# Designing a minibinder for a DsbA-like protein

The binder covers a stretch of target loops and the helices flanking them, a surface that mixes hydrophobic and charged side chains. The target is a DSBA-like thioredoxin domain-containing protein from an unclassified Phenylobacterium. Every structure and binding outcome here comes from computation, not measurement.

Target sequence: MSDEPKEPLELTYYSDVLCVFAYASEVKLKALQEAHGRHLKITRRICDSFGDTAKKIGEGWREKGGWEGYADHVSEIADRFDHIALHGDVWRKVRPASSYSAHLLLKALEVAGADEQRLGNAAWALREAFFAGAADIGRWDVQRDVLRNAGIQLDAAEAAIGDGRAFAALAADLTAAEEQKIEGSPSFVLPDDRQKLYGDVGFRILDTNVRERLRRPEAGEPAWC

Starting binder, 63 residues: MLDEIFDKVIKQFNPEIFKVILRELGIEFLEETIVNLALFNGGEIPEEEEIKKLAQRIIDYYK

Each mutant is built on and compared with the running best, initially the starting binder. Substitutions always refer to the binder.

## F29V and L39I

Q: Imagine a mutant differing from the running best only by F29V and L39I. How would its affinity compare?

A: Predicted affinity is lower, so neither is kept. Val29 still touches target Ile205 and Ile39 target Arg80, but position 39 loses its backbone hydrogen bond to target His73. Binder Lys8 and Asn36 also lose bonds. Either substitution could be responsible.

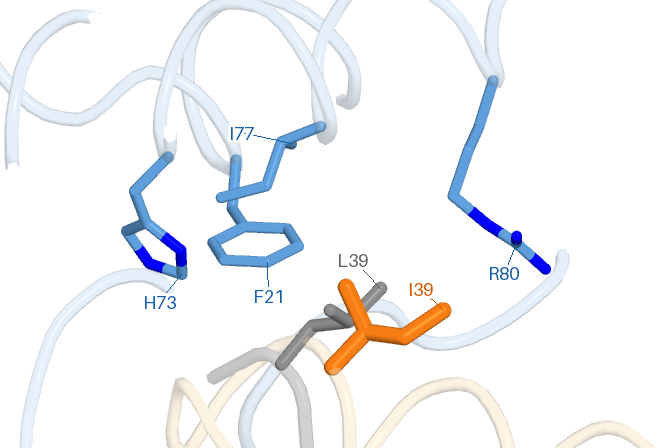
L39I near target His73 and Arg80, with the old side chain gray, the new orange and target residues blue. Each close-up shows one of several predicted models, with close polar atoms joined by dashes; the text goes by what most predictions agree on, which may be fewer bonds.

## K11V, N14V and I17L

Q: What verdict would you give K11V, N14V and I17L?

A: Unfavourable; predicted binding falls, and they are discarded. Valine cannot reproduce Lys11's salt bridge to target Glu183, but the mutant cannot be placed reliably, leaving the cause uncertain.

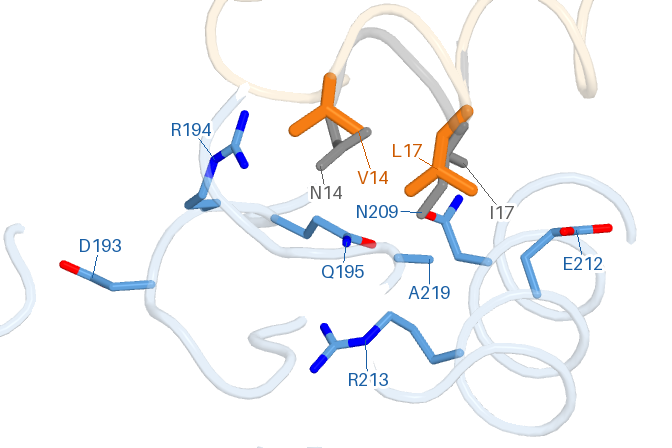
I17L and N14V near target Gln195 and Glu212.

## I21L and E44K

Q: Would I21L with E44K leave binding unaffected?

A: No, modelled binding rises, and both are kept. Like isoleucine, Leu21 rests against target Ile205 and Thr208, while position 44 has no steady partner. Binder Glu24 loses both a salt bridge to target Arg211 and a likely repulsion from target Glu212. These contacts offer no clear explanation.

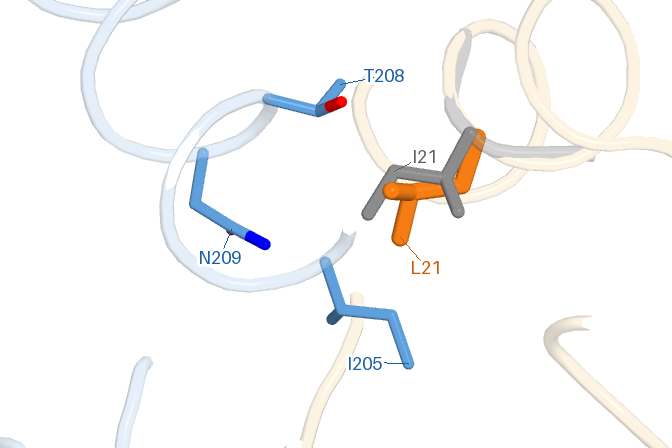
I21L near target Ile205 and Thr208.

## L21R and L37A

Q: Should the L21R, L37A mutant bind worse than the running best?

A: Yes, it is predicted to bind far worse and is dropped. No reliable bound structure emerges. Arginine's charge may suit target Ile205 poorly, though Ala37 also shortens a side chain that grazed target Tyr198.

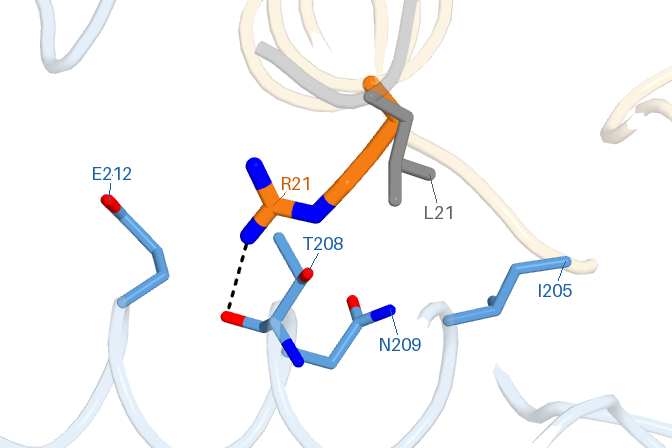
L21R near target Ile205, Thr208 and Glu212.

## I17L, L25F and G43S

Q: Suppose only I17L, L25F and G43S are introduced. How does affinity compare?

A: Computed affinity is comparable, so the running best stands. Leu17 adds contact with target Thr208 and Asn209, Phe25 loses target Ile205, and position 43 stays peripheral. Gains and losses may cancel.

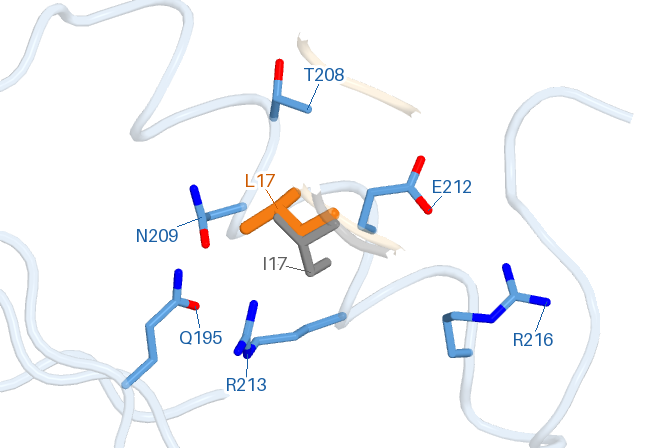
I17L near target Thr208, Asn209 and Glu212.

## I45N

Q: How would you judge I45N?

A: Unfavourable; predicted binding goes down, and it is not kept. Both side chains only brush target Glu76 and Arg80, so the contacts do not explain the decline.

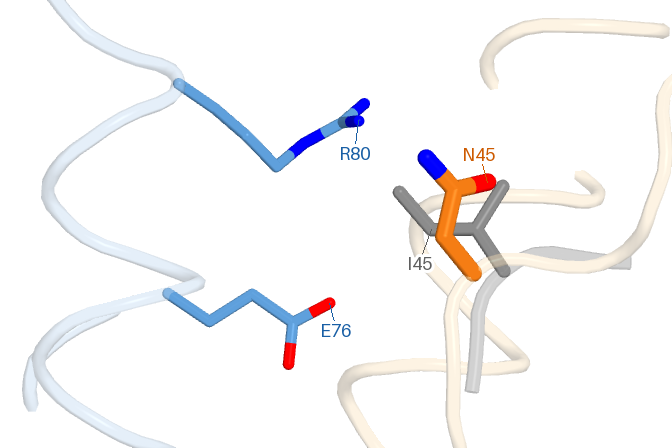
I45N near target Glu76 and Arg80.

## Q12M, F40M and I45W

Q: Is it true that Q12M, F40M and I45W leave binding unaffected?

A: Yes, predicted binding is essentially unchanged, and the running best stays. Met12 lacks glutamine's hydrogen bond to the target's Tyr198 backbone, Met40 retains most of phenylalanine's contacts, and Trp45 leans on target Arg80. New packing may offset the losses.

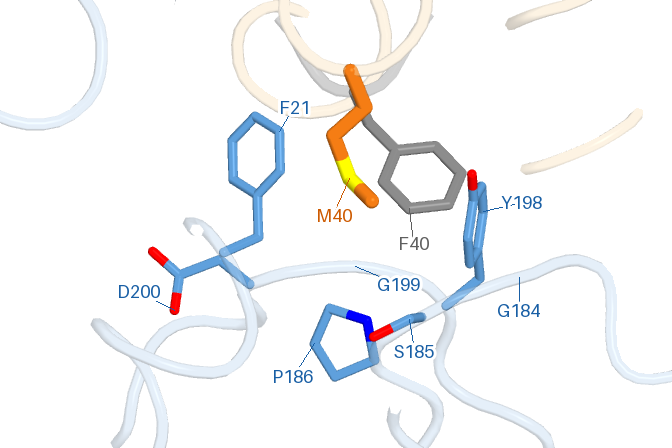
F40M near target Phe21, Tyr198 and Gly199.

## K8E

Q: Would you expect K8E to bind worse than the running best?

A: No, it is predicted to bind far better and becomes the running best. Position 8 gives up its salt bridge to target Glu183 and settles against target Tyr198, as does binder Leu37. Packing around this tyrosine seems worth more than the ion pair, which must compete with water.

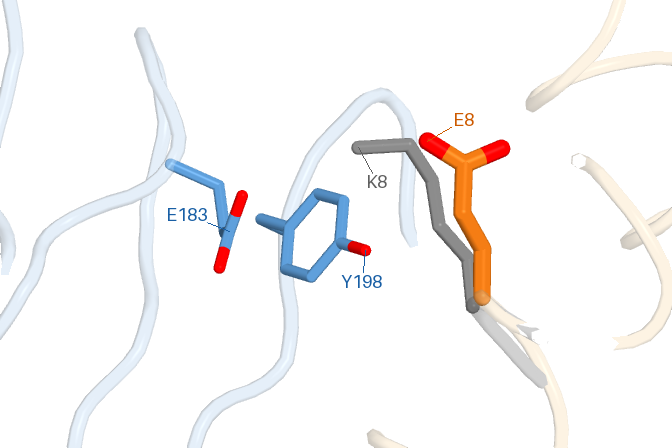
K8E near target Glu183 and Tyr198.

## E16D, I17M and G43Y

Q: Picture the running best with E16D, I17M and G43Y. What happens to affinity?

A: Predicted affinity is higher, and all three carry forward. Met17 keeps contact with target Glu212 and adds Gln195, Thr208 and Asn209, while positions 16 and 43 make little or no contact. Methionine's flexible reach is a plausible cause, but no mutant isolates it.

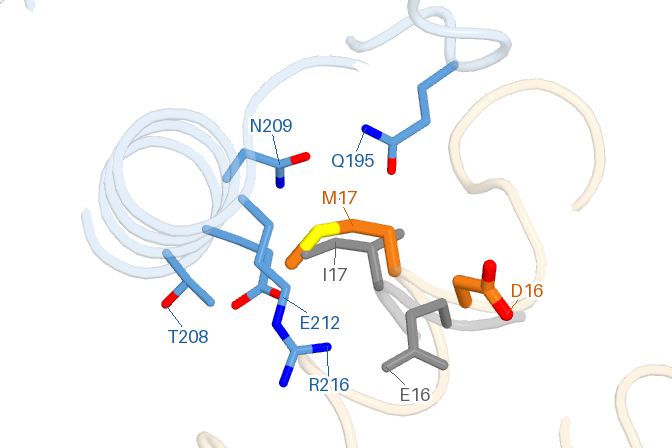
I17M and E16D with target Gln195, Asn209 and Glu212.

## L21Q, F29V and I45S

Q: What is your verdict on L21Q, F29V and I45S?

A: Strongly unfavourable; modelled binding falls sharply, and none is kept. Gln21 trades packing against target Ile205 and Thr208 for a hydrogen bond to target Asn209. The smaller Val29 still touches target Ile205, and position 45 remains marginal. Reduced hydrophobic cover may explain the loss.

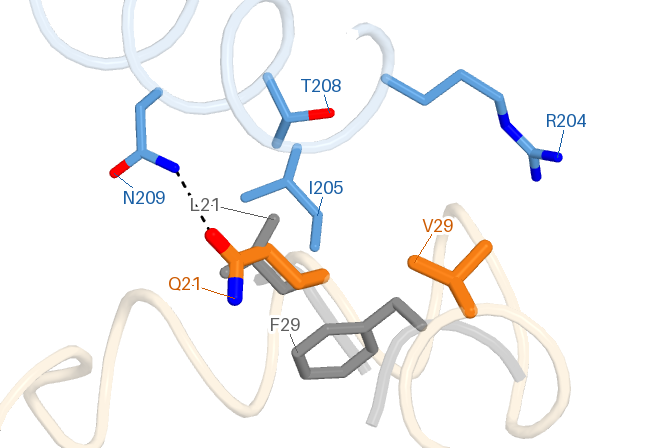
L21Q and F29V near target Ile205 and Asn209.

## E8K and N14G

Q: Does binding stay the same with E8K and N14G?

A: No, predicted binding drops steeply, so both are rejected. Lys8 loses glutamate's packing and hydrogen bond with target Tyr198, consistent with the earlier K8E result. Gly14 also surrenders a hydrogen bond to target Asp193 and contact with target Gln195, so both may contribute.

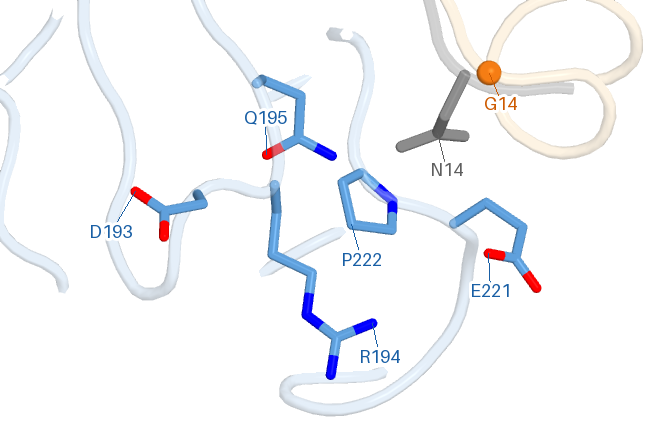
N14G near target Asp193, Gln195 and Glu221.

## K11E and I45A

Q: Should K11E with I45A bind worse than the running best?

A: No, predicted binding is better, and both are kept. Glu11 loses lysine's salt bridge and puts a like charge near target Glu183, but gains packing against target Lys196 and a hydrogen bond to target Tyr198, replacing binder Glu8's. These may outweigh the repulsion. Ala45 has no steady contact, though it could contribute indirectly.

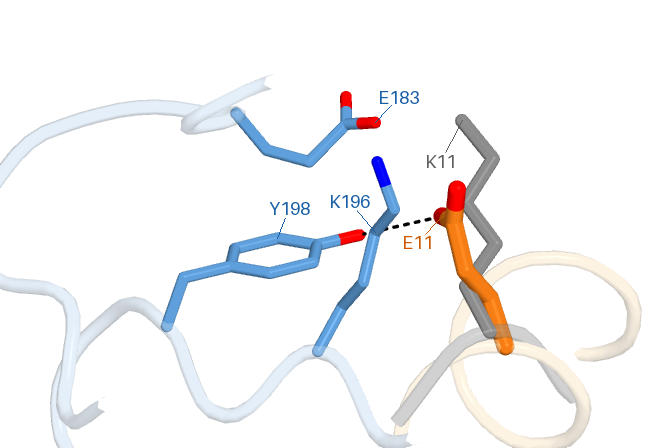
K11E near target Glu183, Lys196 and Tyr198.

## L39E

Q: Imagine L39E as the only change. How would affinity compare?

A: Computed affinity is far lower, so leucine stays. Glu39 gains a salt bridge to target Arg80 but loses the backbone hydrogen bond to target His73. Binder Glu11 and Gln12 also lose their backbone pairing with target Lys196, suggesting a wider shift in fit.

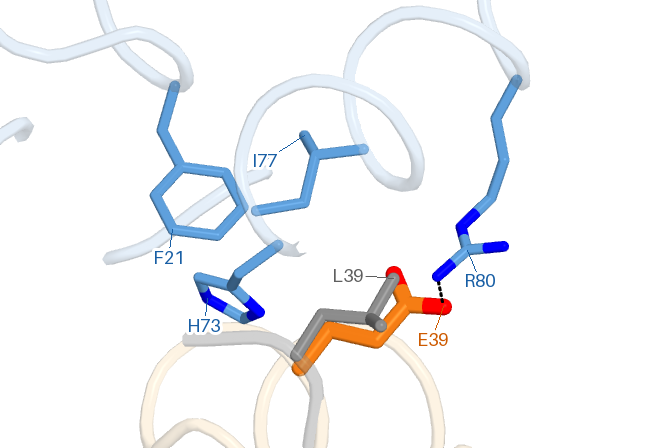
L39E near target His73, Ile77 and Arg80.

## Q12T and F40Y

Q: What verdict do Q12T and F40Y deserve?

A: Strongly unfavourable; predicted binding is far weaker, and the pair is dropped. The shorter Thr12 loses glutamine's hydrogen bonds to the backbone of target Lys196 and Tyr198. Tyr40 gains one to the target's Ser185 backbone but leaves target Gly184 and Tyr198. This mutant cannot separate their effects.

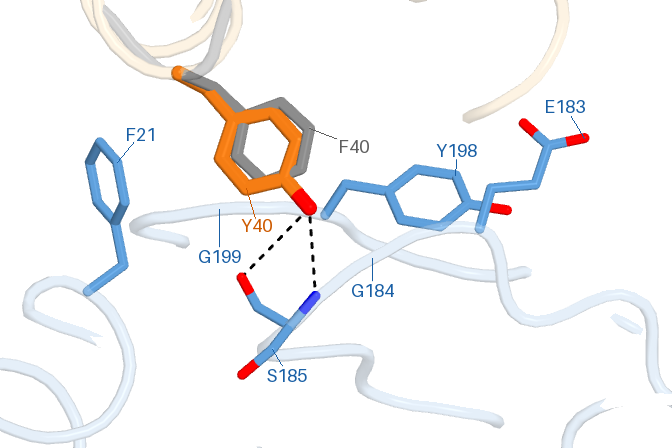
F40Y near target Phe21, Ser185 and Tyr198.

## F13L and F40N

Q: Is binding unaffected by F13L and F40N?

A: No, modelled binding drops sharply, and neither is kept. Leu13 loses target Ile205 and only skims target Leu197, while polar Asn40 loses target Gly184 and Gly199. The smaller side chains probably leave gaps where the rings sat.

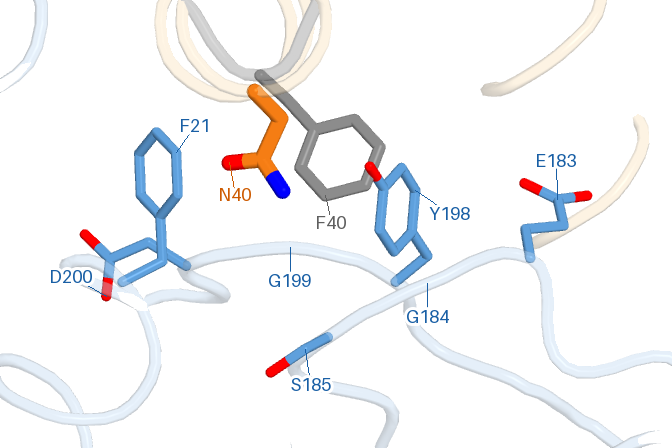
F40N near target Phe21, Gly184 and Gly199.

## F40Y

Q: Should F40Y alone bind worse than the running best?

A: No, it is predicted to bind about the same, and the running best stands. Tyr40 still meets target Phe21, Tyr198 and Gly199, exchanging contact with target Gly184 for a hydrogen bond to the Ser185 backbone. This implicates Q12T, alone or in combination, in the earlier pair's loss.

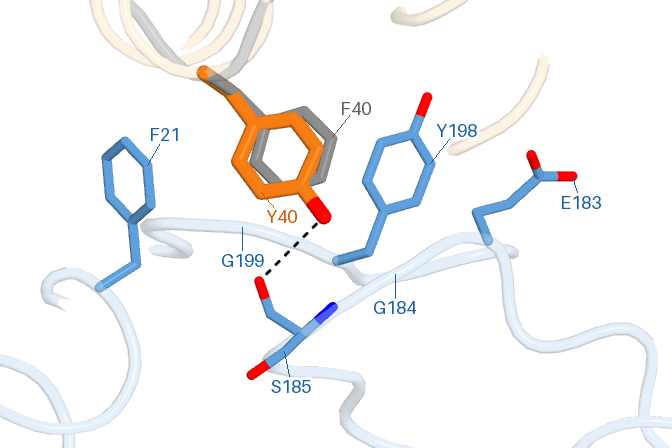
F40Y near target Phe21, Ser185 and Gly199.

## The overall best design

The best design carries K8E, K11E, E16D, I17M, I21L, G43Y, E44K and I45A. It is predicted to bind far better than the start, with a confidently modelled interface in which binder Lys44 now forms a salt bridge to target Glu76.

Final sequence: MLDEIFDEVIEQFNPDMFKVLLRELGIEFLEETIVNLALFNGYKAPEEEEIKKLAQRIIDYYK

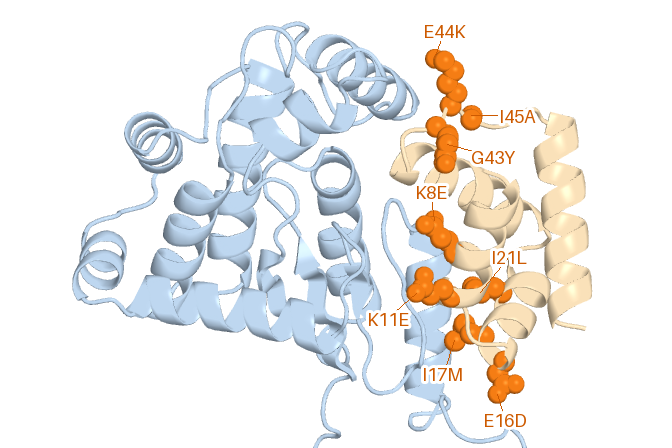
The whole complex, with the target pale blue, the binder pale orange and side chains that differ from the start as orange spheres.

## What this target wants

Along the target loop from Asp193 to Asp200, the predictions favour glutamate at binder positions 8 and 11, both engaging target Tyr198, with the clearest evidence for position 8. Binder Gln12, Asn14 and Asn36 supply hydrogen bonds to this loop's backbone. Position 40 suits a large side chain against target Phe21, with phenylalanine and tyrosine faring alike.

Around target Ile205, the predictions favour hydrophobic cover from binder Phe13, Leu21, Leu25 and Phe29, with Met17 further along the target helix, although this rests on combined substitutions.

They disfavour lysine at binder position 8 and glutamate at 39, even though each can form a salt bridge, as well as asparagine at 45. More tentatively, they argue against polar or charged residues at 21 and shorter side chains at 12, 13, 14 and 29.